# Shaping a minibinder for a DUF6922 protein

Our target is a DUF6922 domain-containing protein from the Parcubacteria group, possibly just one domain of it: MAMSKHLKATPSRKIPKELAPLFWSYRTDDLDIEKDRRVITEQTINYGTWAQWQWLARTYGKKMVRDTLSQTPKTAIRPGALTLASLIFDIQ

We begin with this 89-residue minibinder: MSLEERADRFLRRLRREMRRGRADVSLVRAAARAYDEVAREIRRLLRELRREGRDPRERRRILRELEEQAEDYAAAGRLLREMAASLER

In silico complex, binder last:
């Protein structure tokens, strides 16, 4: 399933430098906004600031973030973060 | 009513307001404070339990779970405070 052309195209499909601290166990240059959506969403929801959550929503849209989290094991997301994500992204 | 139940009440109220397109900064900050209060109470309990001496293996697991729970509430409180600050801009 090709998701790439529904995201706003940017000259770089790399994550912004501001998010780099969230991906301490990854080579940030290797992360692709389209291909690594699950990892980017998980790390941002688990450890992100509010500004980083807003970036997530702008980048993927609320529906895509919700769908990604619905496909993620609940044990991968901190309970408090999941509760707030359900508020912000309308997760049932 | 427990501190956890109070925090849950604030979050449910905040959810209702957000569904109506409203984001009352004072309610966001109240929710943040309620979450911070829970985290502080759990940490107080952890300090008391650690002073009571050596724990059995089962108590060590419970202490770890409480530490994780306290950090979870504190992180949620921080996020709510950041949201409130953004709304006040």
């Amino acid at each position: 399933m090709a998701m790439s052309k529904h995201l706003k195209a940017t000259p770089s499909r790399k994550i912004p430098k501001e998010l780099a601290p969230l991906f301490w166990s990854y080579r940030t240059d290797d992360l692709d906004i389209e291909k690594d959506r699950r990892v980017i969403t998980e790390q941002t929801i688990n450890y992100g600031t509010w500004a980083q959550w807003q970036w997530l929503a702008r980048t993927y849209g609320k529906k895509m973030v919700r769908d990604t989290l619905s496909q993620t094991p609940k044990t991968a997301i901190r309970p408090g973060a999941l509760t707030l994500a359900s508020l912000i992204f309308d997760i049932q | 009513m427990s501190l956890e139940e109070r925090a849950d009440r604030f979050l449910r109220r905040l959810r209702r307001e957000m569904r109506r397109g409203r984001a009352d900064v004072s309610l966001v900050r109240a929710a943040a404070r309620a979450y911070d209060e829970v985290a502080r109470e759990i940490r107080r309990l952890l300090r008391e339990l650690r002073r009571e001496g050596r724990d059995p293996r089962e108590r060590r697991r419970i202490l770890r779970e409480l530490e994780e729970q306290a950090e979870d509430y504190a992180a949620a409180g921080r996020l709510l405070r950041e949201m409130a600050a953004s709304l006040e801009r």

Let's look at the site. The target offers a hydrophobic patch of Trp50, Trp53, Leu84, Leu87 and Ile88, with hydrogen-bonding groups nearby at Arg78 and Gly80. The binder lays helix 3 across this surface, while helix 1 meets target Thr83, Ser86 and Leu87.

Every structure and binding outcome here comes from computation, and nothing has been measured. Each mutant is made from, and compared with, the best binder so far, which we call the template.

## 1. R15W and M83W

Binder Arg15 hydrogen-bonds to target Ser86 and leans on Leu87, while binder Met83 touches target Trp50. Both become tryptophan.

Predicted affinity falls sharply, and no reliable bound arrangement emerges. Losing the arginine's hydrogen bonds may matter, but we cannot separate the two mutations.

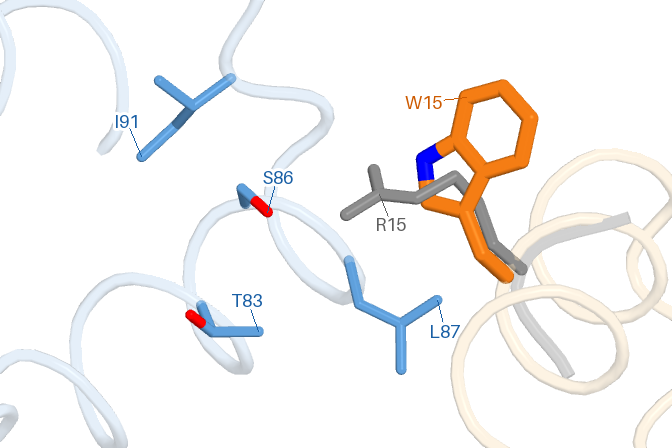
R15W laid onto the template's pose, with the old side chain gray, the new one orange, and target Thr83, Ser86, Leu87 and Ile91 blue. Each close-up shows one of several predicted models, with close polar atoms joined by dashes; the description keeps to bonds found in a majority of the models.

## 2. A75E and L80F

On helix 3, Ala75 grazes target Arg78, and binder Leu80 rests on target Leu84.

With glutamate and phenylalanine in their places, the modelled interaction gets much weaker. The binder's placement becomes uncertain, so we can only suspect that the new charge or the larger ring fits poorly.

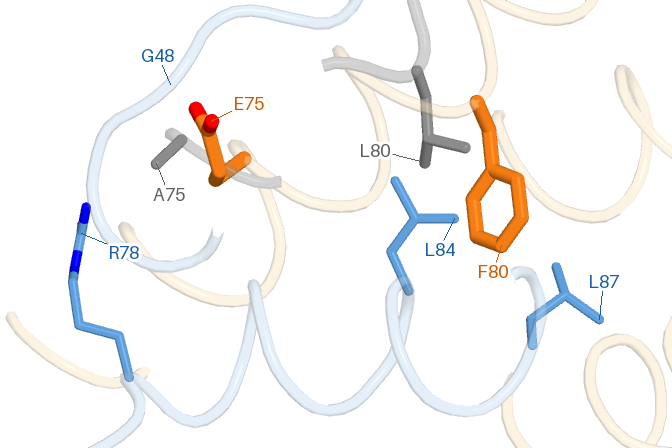
L80F and A75E beside target Gly48, Arg78, Leu84 and Leu87.

## 3. E82Y

Further along helix 3, Glu82 lies against target Thr49 and Trp50 and hydrogen-bonds to the latter's backbone.

Tyrosine here is predicted to impair binding severely, leaving no convincing complex. Its bulky ring probably cannot put an oxygen where that backbone needs one.

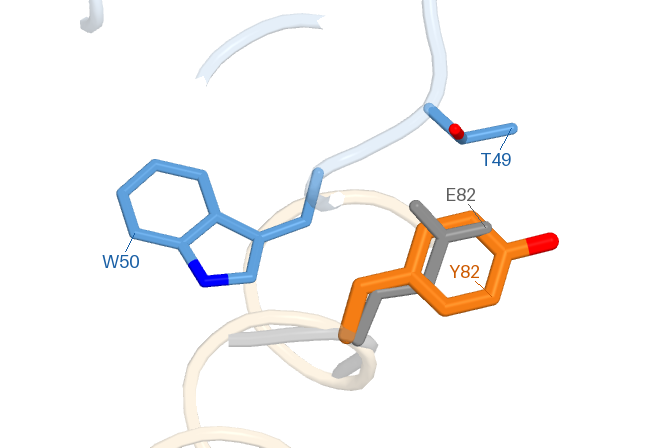
E82Y laid onto the template's pose, near target Thr49 and Trp50.

## 4. R15L and L79K

Leucine replaces binder Arg15, the partner of target Ser86 and Leu87. Lysine replaces Leu79 on helix 3, which nestles among target Trp50, Trp53 and Leu84.

Predicted affinity decreases steeply, and the binder cannot be placed with confidence. Burying a charge among hydrophobic side chains is a likely cost, perhaps compounded by removing the arginine.

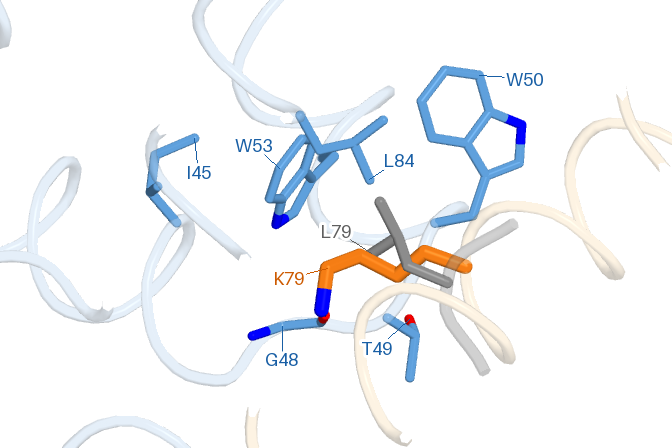
L79K among target Ile45, Trp50, Trp53 and Leu84.

## 5. A75H and L79V

Now binder Ala75, barely within reach of target Arg78, becomes histidine. Binder Leu79, against target Trp50, Trp53 and Leu84, becomes valine.

Predicted affinity rises, and this becomes our template. His75 hydrogen-bonds to the backbone of target Asn46 and Gly48 and rests against Tyr47, while binder Val79 keeps the leucine's partners. The histidine's new bonds are an appealing explanation, though valine may contribute.

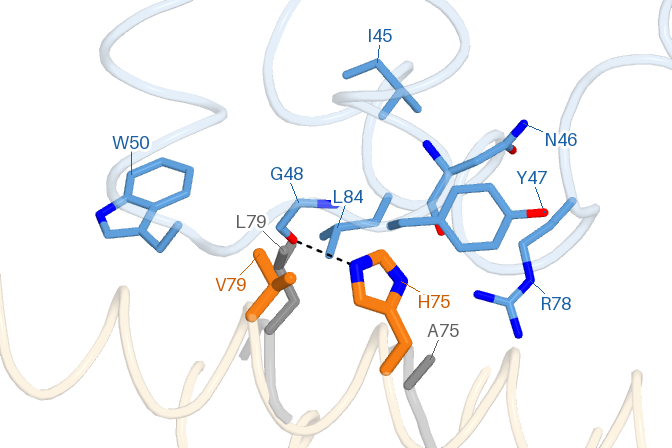
L79V and A75H with target Asn46, Tyr47, Gly48, Trp50 and Leu84.

## 6. R15T and M18L

Back on helix 1, Arg15 and Met18 both touch target Leu87, and the arginine also bonds to target Ser86.

Threonine and leucine together are predicted to diminish binding. Both still reach target Leu87, but the hydrogen bonds disappear, suggesting that threonine is too short to do the arginine's job.

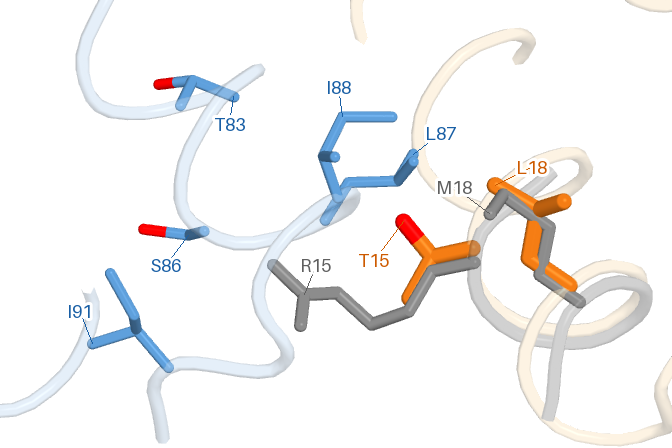
R15T and M18L facing target Ser86, Leu87 and Ile88.

## 7. E71G and E82Q

Glu71, on helix 3, bonds to target Arg78 through its own backbone. Binder Glu82 touches target Trp50 and bonds to that residue's backbone.

With glycine and glutamine, the modelled interaction gets stronger, and both carry forward. The hydrogen bonds survive, Gln82 also contacts target Thr49, and binder Glu68 gains a salt bridge to target Arg78. Removing a neighbouring negative charge may favor that bridge, although either mutation could be responsible for the gain.

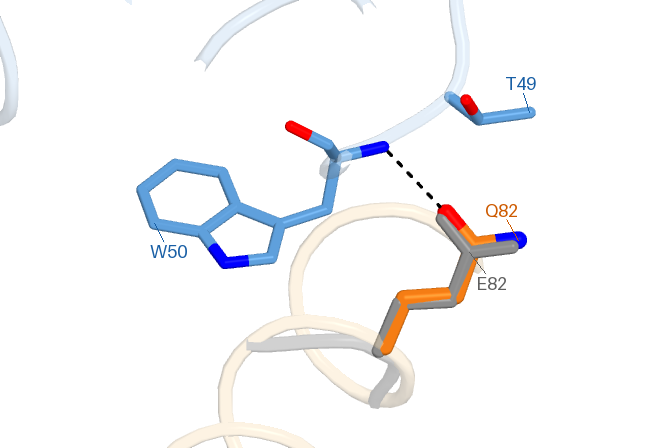
E82Q next to target Thr49 and Trp50.

## 8. H75A and Q82K

Binder His75, which engages target Asn46, Tyr47 and Gly48, returns to alanine. Binder Gln82, against target Thr49 and Trp50, becomes lysine.

Predicted affinity falls a long way, with no trustworthy pose. Neither new side chain can accept a hydrogen bond from the target's backbone, so both footholds may be lost.

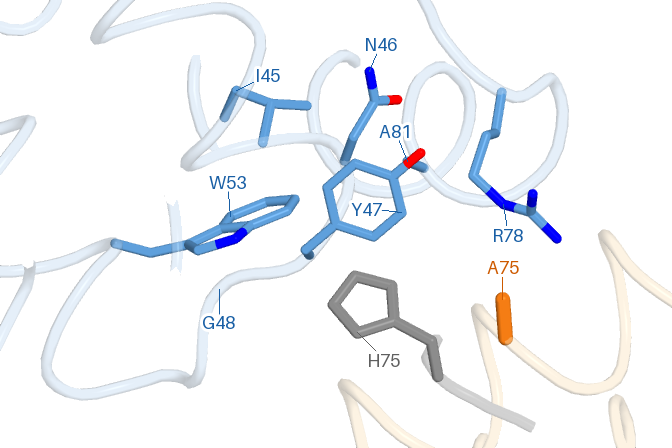
H75A with target Asn46, Tyr47, Gly48 and Arg78.

## 9. E67R and V79M

Glu67, on helix 3, has no lasting contact with the target, whereas binder Val79 sits against target Trp50, Trp53 and Leu84.

The pair is predicted to impair binding greatly. Met79 keeps those partners and adds target Thr49, but binder Gln82 loses that same threonine, and binder His75 loses its bond to target Asn46. The longer side chain may crowd its neighbours, though the charge reversal could also hurt.

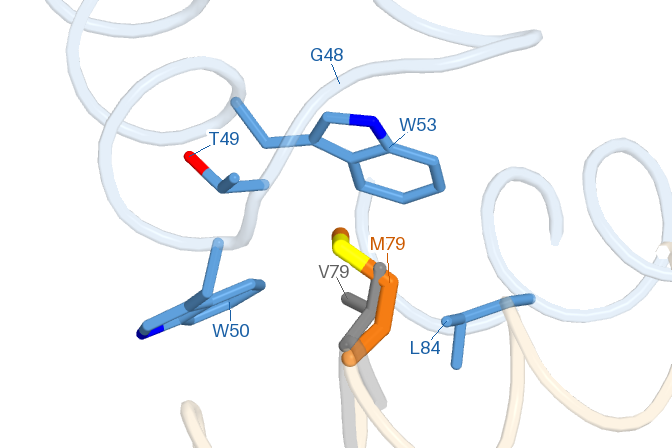
V79M among target Thr49, Trp50, Trp53 and Leu84.

## 10. M18V and D72S

Binder Met18 touches target Leu87. Asp72, on helix 3, lies against target Arg78 and Gly80 and hydrogen-bonds to the backbone of Gly80 and Ala81.

Predicted affinity decreases. Binder Val18 makes no persistent contact, and Ser72 bonds to target Gly80 but not Ala81. Either loss could explain the result, despite new contacts from binder Tyr73 and Ala76 to target Gly80.

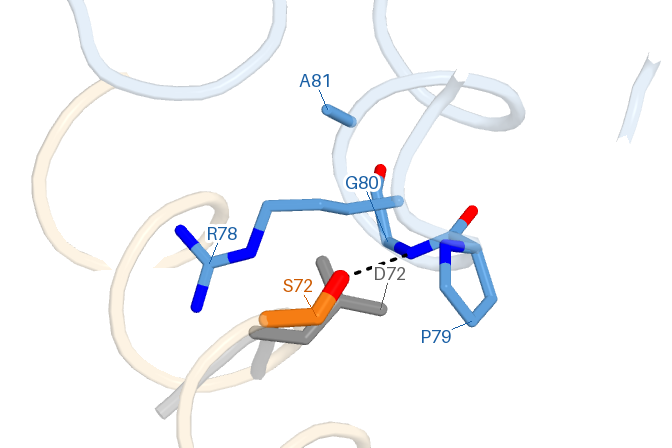
D72S beside target Arg78, Pro79, Gly80 and Ala81.

## 11. M83W

Binder Met83, late in helix 3, now touches target Trp50 and Ile88. What does tryptophan do on its own?

It is predicted to boost binding, and joins the template. Trp83 spans target Trp50, Leu87 and Ile88, and binder Ser86 gains a hydrogen bond to target Trp50. The broad ring probably covers the hydrophobic patch better. That casts suspicion on R15W in our first mutant, although the template was different then.

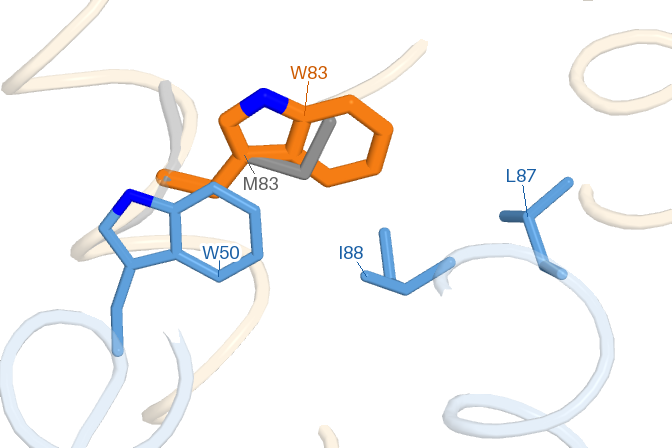
M83W against target Trp50, Leu87 and Ile88.

## 12. R43Q and S86E

Arg43, on binder helix 2, has no regular partner on the target. Binder Ser86 hydrogen-bonds to target Trp50.

Predicted affinity is about the same, so the template stays. Glu86 bonds to target Trp50 and Gln54, while binder Arg15 loses its bond to the backbone of target Ser86. Gain and loss may cancel.

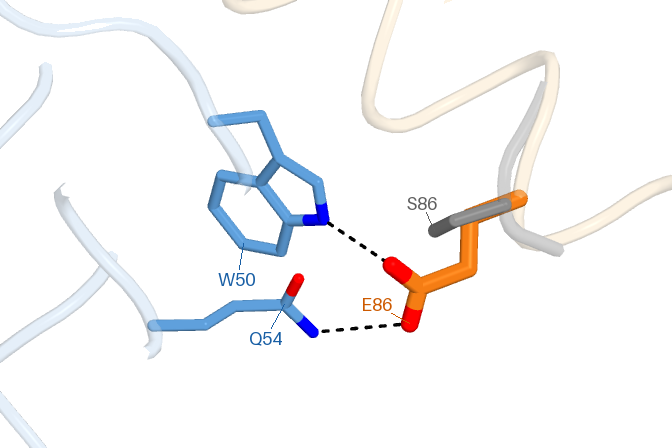
S86E with target Trp50 and Gln54.

## 13. R22D and S86E

Binder Ser86, bonded to target Trp50, again becomes glutamate. This time aspartate replaces Arg22, a binder loop residue without stable target contacts.

The modelled interaction hardly changes, and neither mutation is kept. Glu86 bonds to target Trp50 and Gln54 and leans on the tryptophan, but binder Trp83 loses target Leu87. An extra hydrogen bond here seems to buy little.

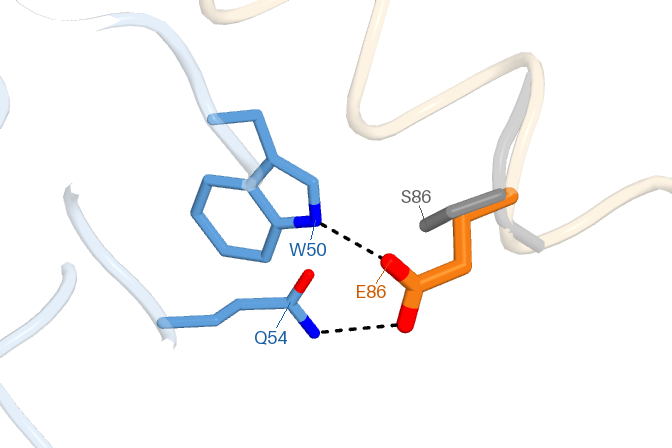
S86E alongside target Trp50 and Gln54.

## 14. M18V

Next, valine alone replaces binder Met18, which touches target Leu87.

Predicted affinity holds roughly level, and methionine stays. Val18 reaches target Leu87 this time, as does binder Leu11. This tolerance points toward D72S as the likelier problem in mutant 10.

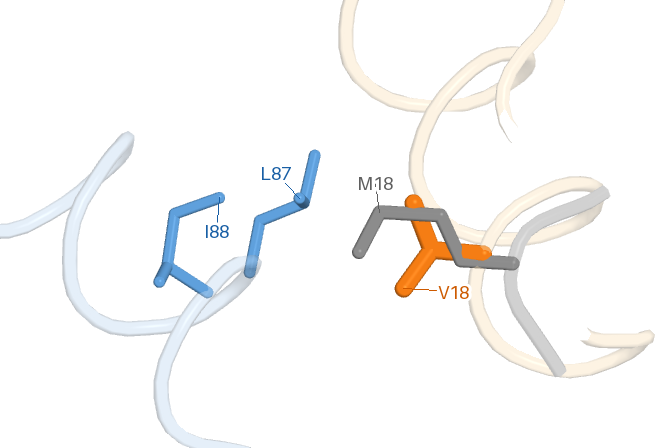
M18V near target Leu87 and Ile88.

## 15. Q69E and A76V

On helix 3, Gln69 makes no consistent target contact, and Ala76 just brushes target Gly80 and Leu84.

Predicted affinity increases, and both mutations enter the template. Val76 settles against target Gly80 and Leu84, and binder His75 adds packing against target Asn46, although binder Asp72 and Val79 lose target Pro79 and Trp53, respectively. Valine plausibly fills a small gap. Binder Glu69 still has no partner, but we cannot exclude an effect of its charge.

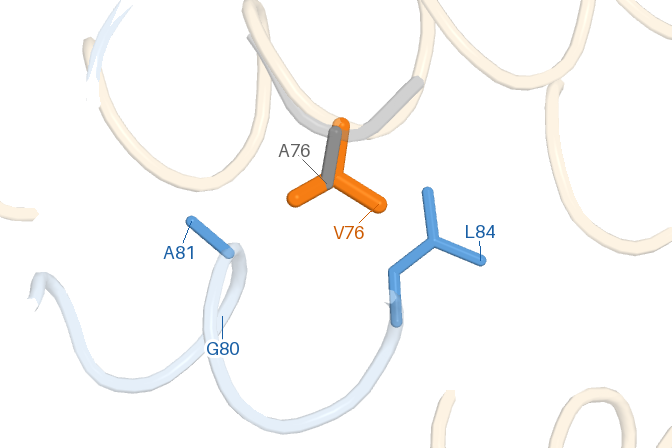
A76V facing target Gly80, Ala81 and Leu84.

## 16. E68Y and G71S

Both binder positions engage target Arg78, Glu68 by a salt bridge and Gly71 through its backbone.

Predicted binding is essentially unchanged, so we keep the template. Tyr68 lies against target Arg78 and Pro79, while binder Ser71 and His75 hydrogen-bond to the arginine. These contacts apparently make up for the salt bridge.

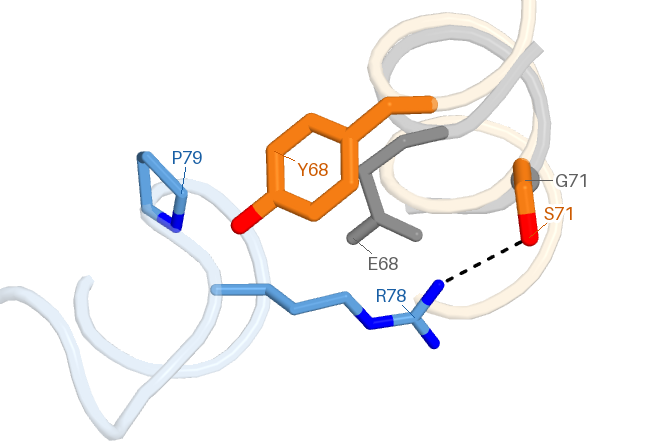
E68Y and G71S around target Arg78 and Pro79.

## 17. D72S

Here serine alone replaces binder Asp72, which touches target Arg78 and bonds to the backbone of Gly80 and Ala81.

The modelled interaction gets weaker. Ser72 again keeps the bond to target Gly80 and loses the one to Ala81. Aspartate's forked carboxylate can probably bridge neighbouring backbone NH groups in a way that a hydroxyl cannot.

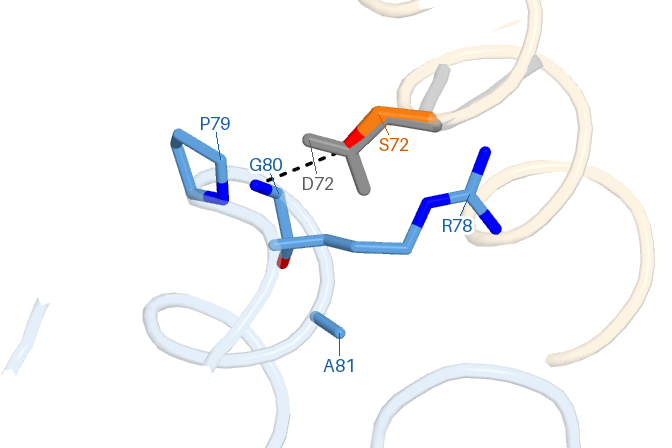
D72S with target Arg78, Pro79, Gly80 and Ala81.

## 18. M18L and D72L

Leucine replaces both binder Met18, on target Leu87, and binder Asp72, bonded to target Gly80 and Ala81.

This is predicted to diminish binding drastically. Leu18 keeps its contact, but Leu72 merely rests on target Arg78 and Pro79, without hydrogen bonds. Binder Glu68 and Gly71 also lose their bonds to target Arg78. Disruption around position 72 seems the likelier cause.

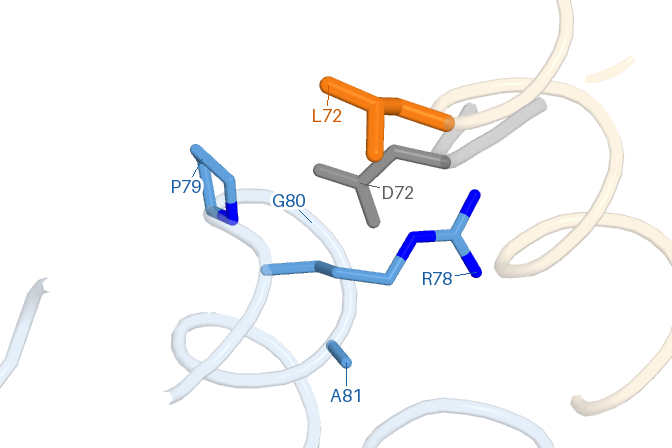
D72L beside target Arg78, Pro79, Gly80 and Ala81.

## What this target wants

The best design overall is mutant 15: MSLEERADRFLRRLRREMRRGRADVSLVRAAARAYDEVAREIRRLLRELRREGRDPRERRRILRELEEEAGDYAHVGRVLRQWAASLER

It carries Q69E, E71G, A75H, A76V, L79V, E82Q and M83W. Its interface is modelled with confidence, and its predicted binding is far stronger than the starting design's.

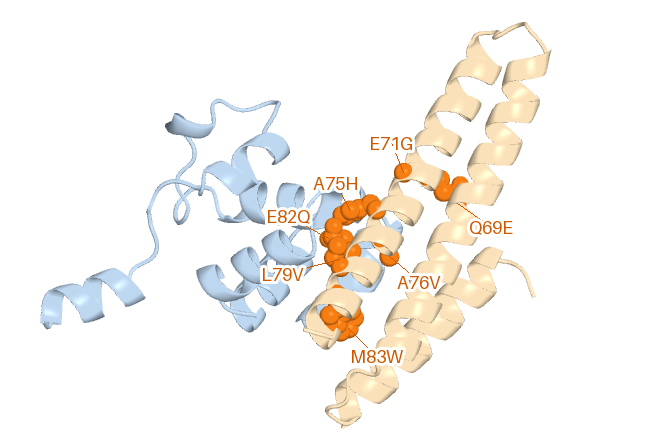
The final complex, with the target pale blue, the binder pale orange, and side chains that differ from the start as orange spheres.

The predictions favor a helix 3 whose polar side chains grip the target's backbone: aspartate at 72 for target Gly80 and Ala81, histidine at 75 for target Asn46 and Gly48, and glutamine at 82 for target Trp50. Target Arg78 seems to accept either a salt bridge or a mix of aromatic packing and hydrogen bonds.

Over the hydrophobic patch, they favor matched sizes: compact valines at binder positions 76 and 79, leucine at 80, and a broad tryptophan at 83. Of the retained mutations, only M83W is tested alone. On helix 1, they favor Arg15 reaching target Ser86, while binder position 18 tolerates methionine or valine.

They argue against serine or leucine at binder position 72, and tyrosine at 82. More tentatively, because these mutations come in pairs, they argue against replacing Arg15 or His75, and against lysine or methionine at 79, phenylalanine at 80 and lysine at 82.